Side-chain swaps in a nanobody directed against a DUF4440 domain-containing protein

The starting design was a nanobody modelled against a DUF4440 domain-containing protein, with all three complementarity-determining regions (CDRs) resting on a surface of strands, loops and helix. All structures and binding effects described here came from computation rather than experiment.

Target sequence: MGEQAVVELVQRWAEVERTGDVDAYGEILDEDFRGIGPVGFVLDGEQWAARHRNGLRNEEFTVSDQRVRTFGDTAIVEAVQRQRTFAMGHESSGSFRVAVVAVRRDSRWVIANVQFSGPLIAPGEKPAFVRTTEG

Starting nanobody: QVQLVESGGALVQPGGSLRLSCAASGFTNDIYLMRWYRQAPGKEREWVAGIYSTDGTTSYEDSVKGRFTISRDDARNTVYLQMNSLKPEDTAVYYCAKFVLVTLFSLKEYWGQGTQVTVSS

Computed backbone of the complex, before any changes:
Amino acid sequence: MGEQAVVELVQRWAEVERTGDVDAYGEILDEDFRGIGPVGFVLDGEQWAARHRNGLRNEEFTVSDQRVRTFGDTAIVEAVQRQRTFAMGHESSGSFRVAVVAVRRDSRWVIANVQFSGPLIAPGEKPAFVRTTEG
Amino acid sequence: QVQLVESGGALVQPGGSLRLSCAASGFTNDIYLMRWYRQAPGKEREWVAGIYSTDGTTSYEDSVKGRFTISRDDARNTVYLQMNSLKPEDTAVYYCAKFVLVTLFSLKEYWGQGTQVTVSS
């Protein structure tokens, strides 16, 4: 019951991230939403949307392997996020772990928090912080 | 054209105060982290203080905590470093840097050219 609605909510969020249709955030993000990226910023919903207006483009943005844990009116989702992301000459492409916190408000699930993690490390691949200066 | 310009560096006596300014122009992205760094002769550049544009969170290097205050004036696009109880070891070229959030995973950095602070009798 609640788990399927949360899975669909996260898929809806991924689609908004992919398209940059920032007007859709009002239906999926809680009014007190916080988004946290791996470089330490904490963004509210307006600042989260501003990323797209500032020129961020997702040529791909998908969420897979969702694992949902429910605690009453709160759900925590852990997933794999795959993206091809470009902004201002920078690229942030790859697969990443993401955590999403959803809450139920007035019978409807909305996203209260998104936390991005660092990139997934494939077998045999070195993490970015272990790589040499060559690239 | 984006630009950062520091000002306010001077010669002061120990125990004195200075306020440094970092004026930003040409920037359109309002999601950023401003930091002050300093570099004394023969030493590596070190972080001094920072402020996030998003929520105003500030942070300080331990040796300046309680003596220095970072602040910003959005109307003037300017960040300040108020330096009180200055010591000879605070002598350095002070740089402001702006780290603009480009993606959630990457920052673009911009640097000013620096302003000299000298604390000496």

Residues are numbered sequentially along each chain, not by an antibody scheme. Binder Ile31, Tyr52, Thr54, Leu101 and Leu107 gathered around target Phe41, while binder Asn29 hydrogen-bonded to target Asn54. In CDR3, Val102 and Thr103 lay along the target stretch from Thr85 to Ser92, and Leu104 and Phe105 reached a group of aromatic target residues. Every swap was made in the binder, and each design was compared with the parent, the best design up to that point.

The first design carried D30S in CDR1, where the aspartate had only grazed target Asn54. Predicted affinity was essentially unchanged. Ser30 made no lasting contact, and binder Thr54 drew away from target Leu43. The aspartate probably contributed little, and the starting design remained the parent.

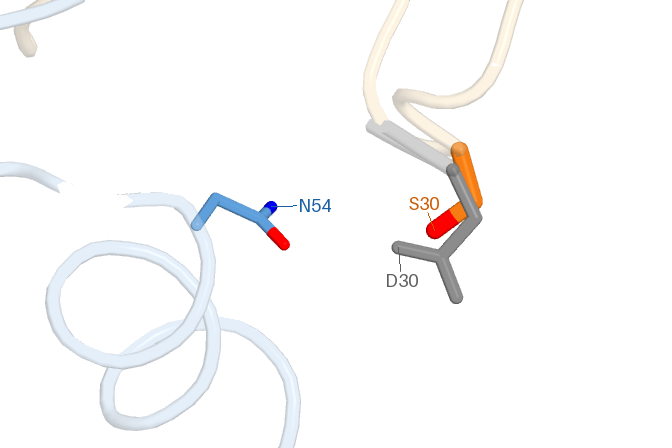
D30S beside target Asn54, with the old side chain in gray, the new one in orange and the target in blue. Each close-up shows one of several predicted models, with close polar atoms joined by dashes; the text counts only contacts that most of the models share.

L104R and Y110L were made together in CDR3. Leu104 had nestled among target Gly37, Trp48, Arg51 and Phe116, whereas Tyr110 had merely brushed target Met88. The design was far inferior by the score and could not be placed reliably on the target. A long, positive side chain beside target Arg51 was a plausible cause, although the two swaps were not separated.

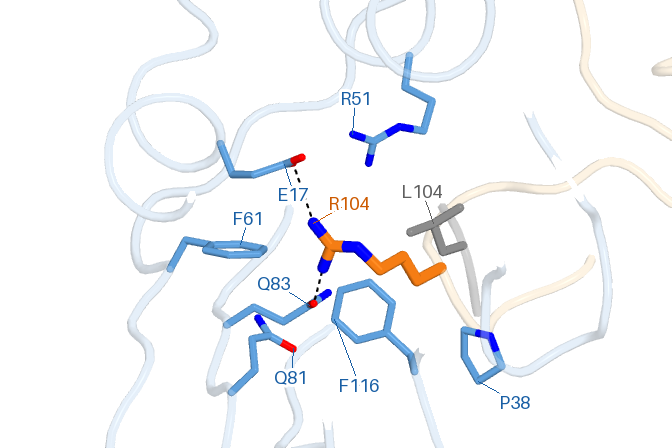
L104R with target residues including Glu17, Arg51, Gln83 and Phe116.

Another design paired L33Y with T54S. Leu33 had lightly touched target Phe41, and Thr54 in CDR2 had lain against target Phe41, Leu43 and Gln47, with a backbone hydrogen bond to Gln47. Predicted affinity fell, and the binding geometry became uncertain. Added bulk at position 33 or loss of the threonine methyl group could each have disturbed the fit around Phe41.

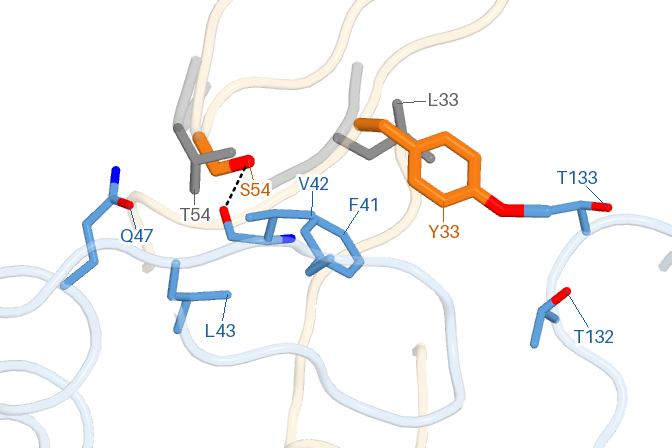
T54S and L33Y near target Phe41, Val42, Leu43 and Gln47.

Y32M and Y52L replaced two tyrosines, of which Tyr32 had scarcely reached target Phe41 and Tyr52 had rested on target Gly40 and Phe41. The predicted effect was strongly negative, and no dependable pose emerged. A flat ring can lie closely over a glycine backbone, so losing Tyr52 may have mattered, but a role for Tyr32 in shaping CDR1 could not be excluded.

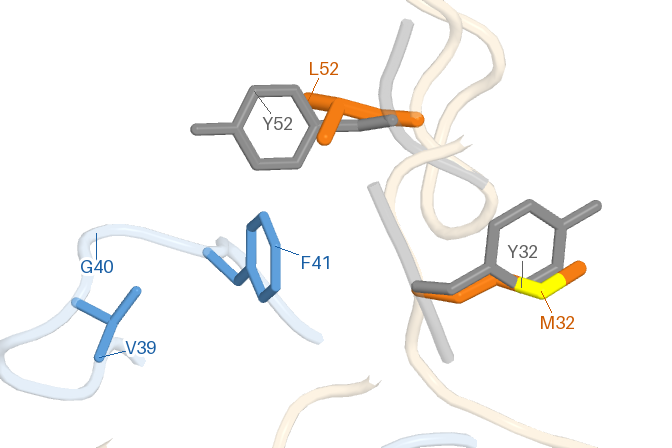
Y52L and Y32M with target Val39, Gly40 and Phe41.

Y52H changed only the tyrosine that covered target Gly40 and Phe41. This swap was expected to reduce affinity. His52 kept Phe41 but no longer reached Gly40, while binder Asn29 lost its hold on target Asn54 and binder Thr54 left Phe41. The larger tyrosine ring apparently helped to seat both CDR1 and CDR2.

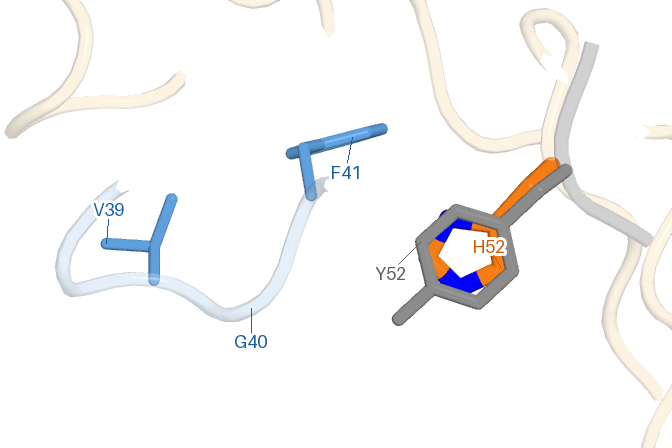
Y52H beside target Val39, Gly40 and Phe41.

T103W was combined with F105V. Thr103 had touched target Thr85 and hydrogen-bonded to Ser92, and Phe105 had contacted target Pro38, Ser92, Phe96 and Phe116. Predicted affinity fell sharply. Without a trustworthy pose the cause stayed open, though tryptophan may have been too large for the space that threonine occupied.

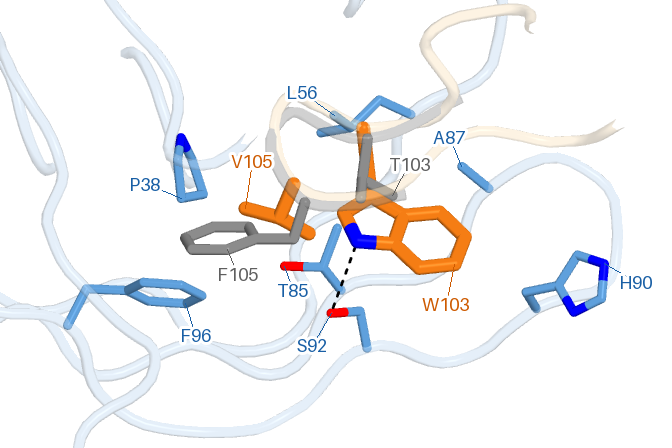
T103W and F105V among target Pro38, Thr85, His90, Ser92 and Phe96.

L104D and F105I altered the leucine beside target Trp48 and Arg51 and the phenylalanine beside target Pro38 and Phe96. The design was about level with the parent by the score and was not carried forward. Asp104 formed a salt bridge with target Arg51, hydrogen-bonded to Gln83 and still touched Phe116, while Ile105 retained target Pro38, Ser92 and Phe96. Aspartate is close to leucine in size, and its polar contacts may have compensated for the lost hydrophobic packing.

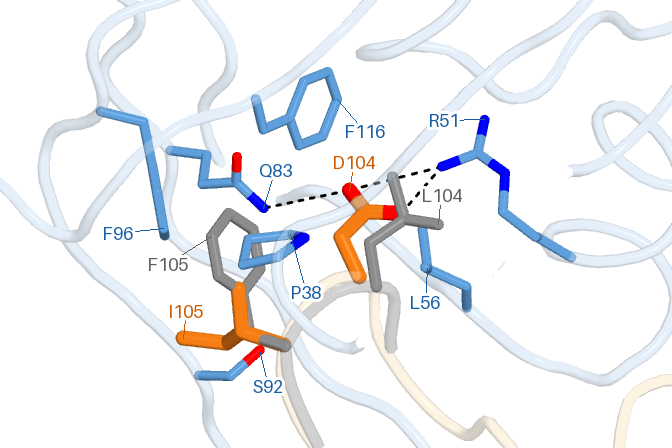
L104D and F105I with target Pro38, Arg51, Gln83, Phe96 and Phe116.

S106R replaced a CDR3 serine in only marginal contact with target Val39, His90 and Ser92. Predicted affinity rose, and this design became the parent. Arg106 lay against target His90, binder Val100 gained target Met88, and binder Leu104 exchanged target Gly37 for Leu43. Binder Val102 gave up His90, and Thr103 lost its hydrogen bond to Ser92. The reach of arginine probably helped, though the benefit could also have come from the resettling of the loop.

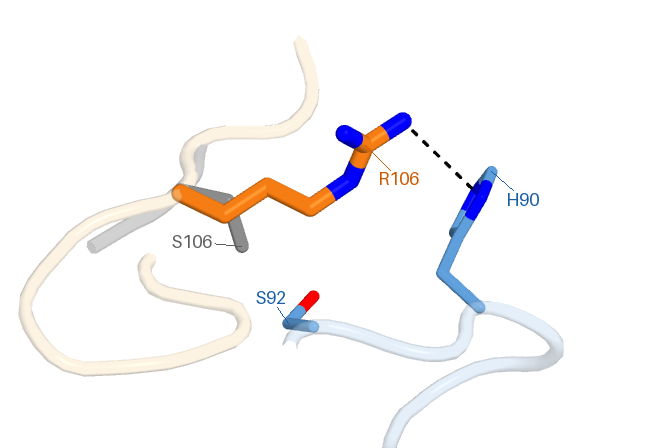
S106R beside target His90 and Ser92.

In the new parent, T54L replaced a threonine that touched target Phe41 and Gln47 and made the backbone hydrogen bond to the latter. The predicted effect was large and negative, with no reliable placement of the nanobody. Leucine was perhaps too bulky for a point where the two chains approached so closely.

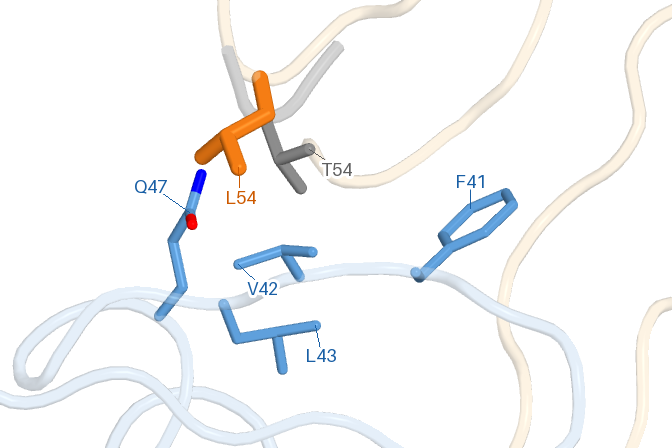
T54L with target Phe41, Val42, Leu43 and Gln47.

T54Q put glutamine in place of the same threonine, next to target Phe41 and Gln47. The design was inferior by the score. Gln54 kept Phe41 but lost Gln47, including the backbone hydrogen bond. Elsewhere, binder Thr103 regained its bond to target Ser92, but binder Asn29 lost its bond to target Asn54. Since serine (in a pair), leucine and glutamine had all fared worse, the compact, branched shape of threonine seemed to suit this site.

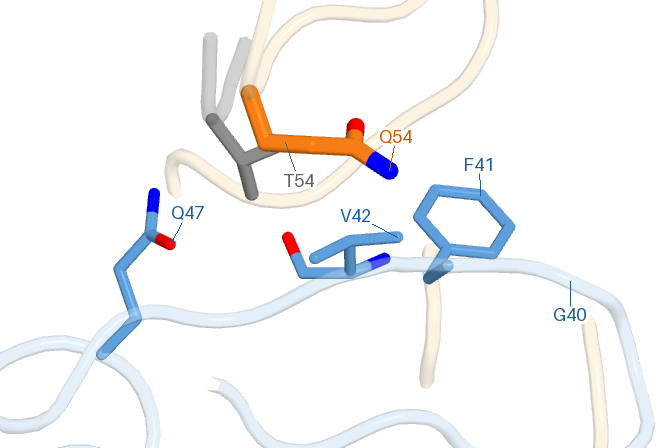
T54Q with target Gly40, Phe41, Val42 and Gln47.

F105A removed a ring that in this parent contacted target Pro38, Gln83, Ser92, Phe96 and Phe116. The predicted effect was neutral, and the parent was retained. Ala105 still touched Pro38 and Phe96, binder Thr103 recovered its hydrogen bond to Ser92, and binder Leu104 left target Leu43. Despite its many neighbours, the phenyl ring appeared to bring little net benefit.

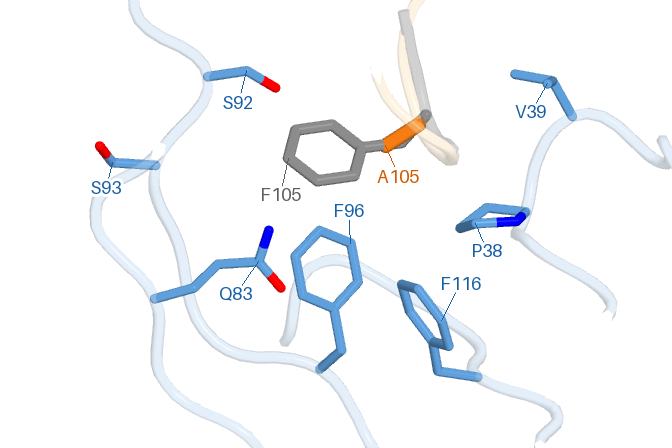
F105A among target Pro38, Gln83, Ser92, Phe96 and Phe116.

L104E was made together with R106G. Leu104 had been in contact with target Leu43, Trp48, Arg51 and Phe116, and Arg106 with target His90. The pair was expected to reduce affinity greatly, and the complex could not be modelled with confidence. Glutamate may have been too long where aspartate had been tolerated, while glycine removed the arginine side chain and may have loosened the loop.

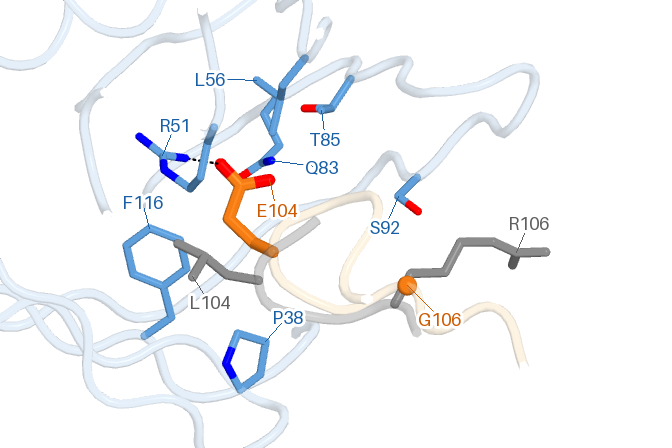
L104E and R106G with target Pro38, Arg51, Gln83, Ser92 and Phe116.

I31L and F105H were introduced together. Ile31 had touched target Phe41 and Gln47, and Phe105 had occupied the site around target Pro38, Ser92 and Phe96. The design was superior by the score, so both swaps joined S106R in the parent. Leu31 contacted target Leu43 and Gln47. His105 kept Pro38, Ser92 and Phe96 and added a hydrogen bond to the Ser92 backbone, and binder Leu104 regained target Gly37. A polar partner for Ser92 was a reasonable explanation, but neither swap was tested alone.

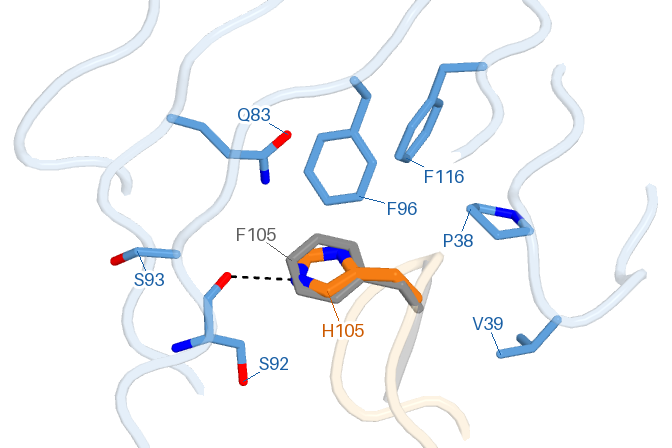
F105H among target Pro38, Ser92, Phe96 and Phe116.

F99R changed a CDR3 residue that had leaned on Thr133, near the end of the target chain. Predicted affinity held roughly steady, and the swap was not kept. Arg99 made only glancing contact with target Phe41 and Gly135, which suggested that the original contact had mattered little.

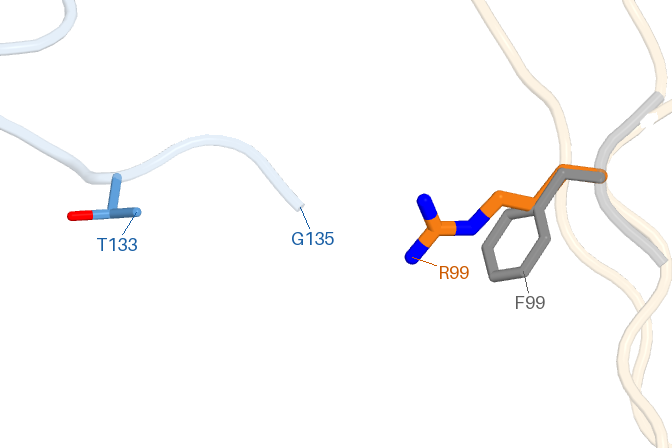
F99R near target Thr133 and Gly135.

L104F and R106F placed two phenylalanines in CDR3. In this parent Leu104 sat among target Gly37, Leu43, Trp48, Arg51 and Phe116 and shared a main-chain hydrogen bond with target Val39, while Arg106 hydrogen-bonded to target Ser92. The predicted effect was negative. Phe104 gained target Pro38 but lost Leu43 and the Val39 bond, Phe106 lay on target His90, and binder His105 lost its bond to the Ser92 backbone. The rings may have displaced the loop enough to break its hydrogen bonds.

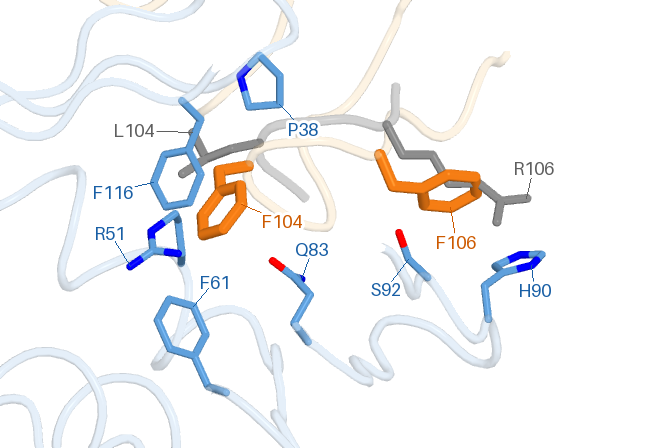
L104F and R106F with target Pro38, Arg51, His90, Ser92 and Phe116.

L104W changed that leucine alone, in its pocket beside target Trp48, Arg51 and Phe116. Predicted affinity fell steeply. Trp104 reached the same target residues as Phe104 had and likewise lacked the Val39 bond. Binder His105 lost target Ser92 altogether, and binder Leu101 lost target Leu43. The pocket seemed limited in size, admitting a large ring only at the expense of neighbouring contacts.

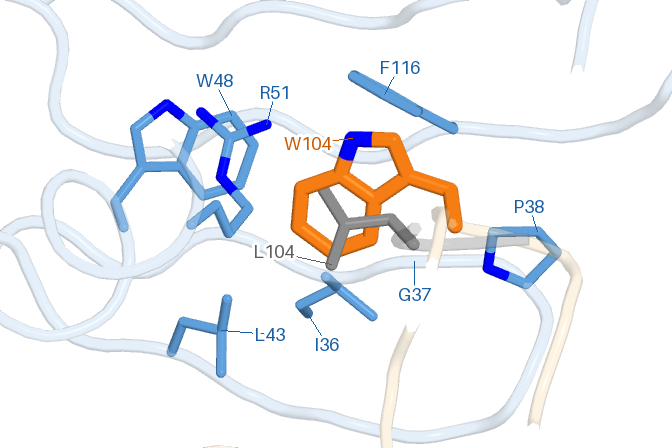
L104W among target Gly37, Pro38, Leu43, Trp48, Arg51 and Phe116.

Y32Q was paired with T103Y. Tyr32 had been at the fringe of target Phe41, and Thr103 now rested against target Leu56 and Ser92. By the score the design was greatly inferior, and its position on the target was unresolved. Crowding by an aromatic residue at position 103 would fit both this result and the one with tryptophan, although each involved a second swap.

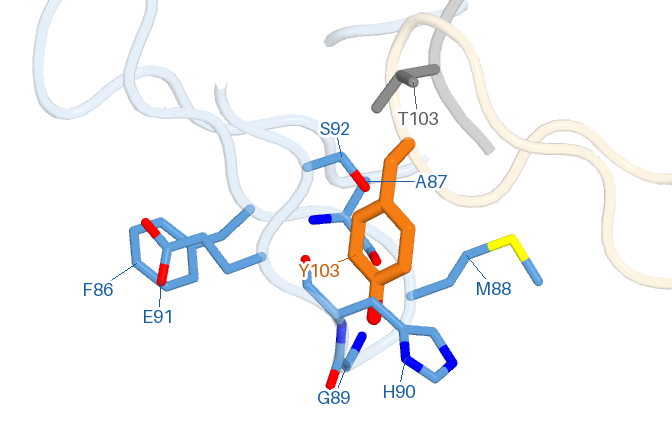
T103Y laid onto the parent's pose, beside the target stretch from Phe86 to Ser92.

V102A and H105D were combined in CDR3. Val102 had touched target Ala87 and Met88, and His105 had contacted target Pro38, Ser92 and Phe96, bonding to the Ser92 backbone. The swaps were expected to enhance affinity, and both were kept. Ala102 held its neighbours and added target His90, while Asp105 hydrogen-bonded to Ser92 and touched target Pro38 and Phe116. Binder Tyr52 gained target Gly40 and a hydrogen bond to the Val39 backbone, binder Thr103 shifted from target Leu56 to Thr85, and binder Leu104 left target Gly37. The smaller side chains may have let the nanobody settle more closely, although their separate contributions were unknown.

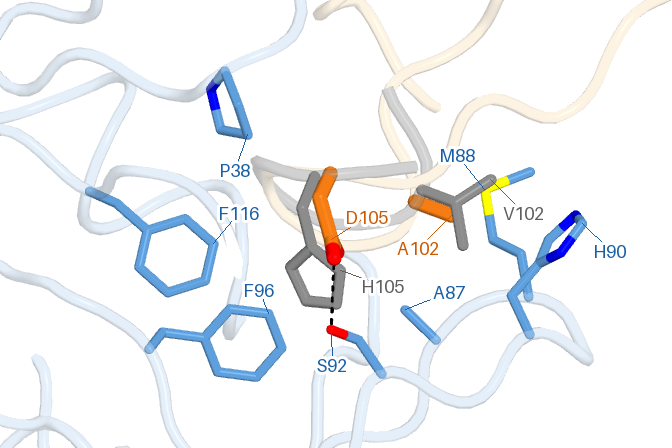
H105D and V102A with target Pro38, Ala87, Met88, His90, Ser92 and Phe116.

This design, carrying I31L, V102A, F105D and S106R relative to the start, was the best overall. It was far superior to the starting nanobody by the score, and its interface was predicted with confidence.

Final nanobody: QVQLVESGGALVQPGGSLRLSCAASGFTNDLYLMRWYRQAPGKEREWVAGIYSTDGTTSYEDSVKGRFTISRDDARNTVYLQMNSLKPEDTAVYYCAKFVLATLDRLKEYWGQGTQVTVSS

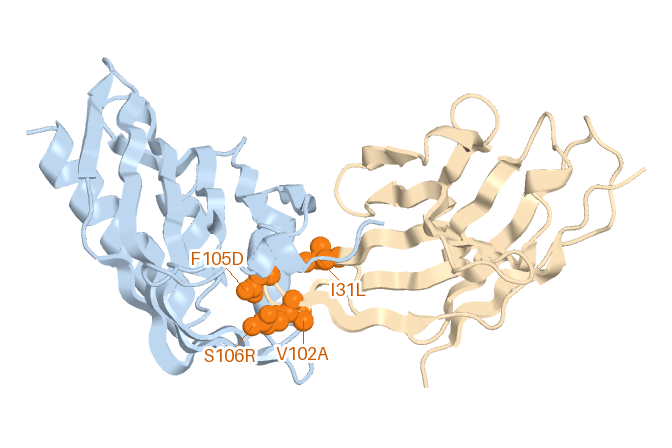
The whole final complex, with the target in pale blue, the binder in pale orange and the side chains that differ from the start as orange spheres.

Taken together, the predictions favored a binder that enclosed target Phe41 and fitted CDR3 closely between target Trp48 and His90. Three binder positions appeared to carry the interface: a tyrosine at 52 over target Gly40 and Phe41, a compact threonine at 54 against target Gln47, and a leucine-sized residue at 104 beside target Trp48, Arg51 and Phe116. Aspartate was tolerated at 104 in one paired design, where it bridged to Arg51.

Along the rest of CDR3, the predictions favored arginine at 106, within reach of target His90 and Ser92, the only gain traced to a single swap. Position 105 needed no large hydrophobic ring, and the better designs placed a hydrogen-bonding partner for Ser92 there, accompanied by leucine at 31 and then alanine at 102. The clearest changes to avoid were histidine at 52, longer side chains at 54 and tryptophan at 104. Paired swaps also argued, less directly, against aromatic residues at 103 and against phenylalanine or long charged side chains at 104.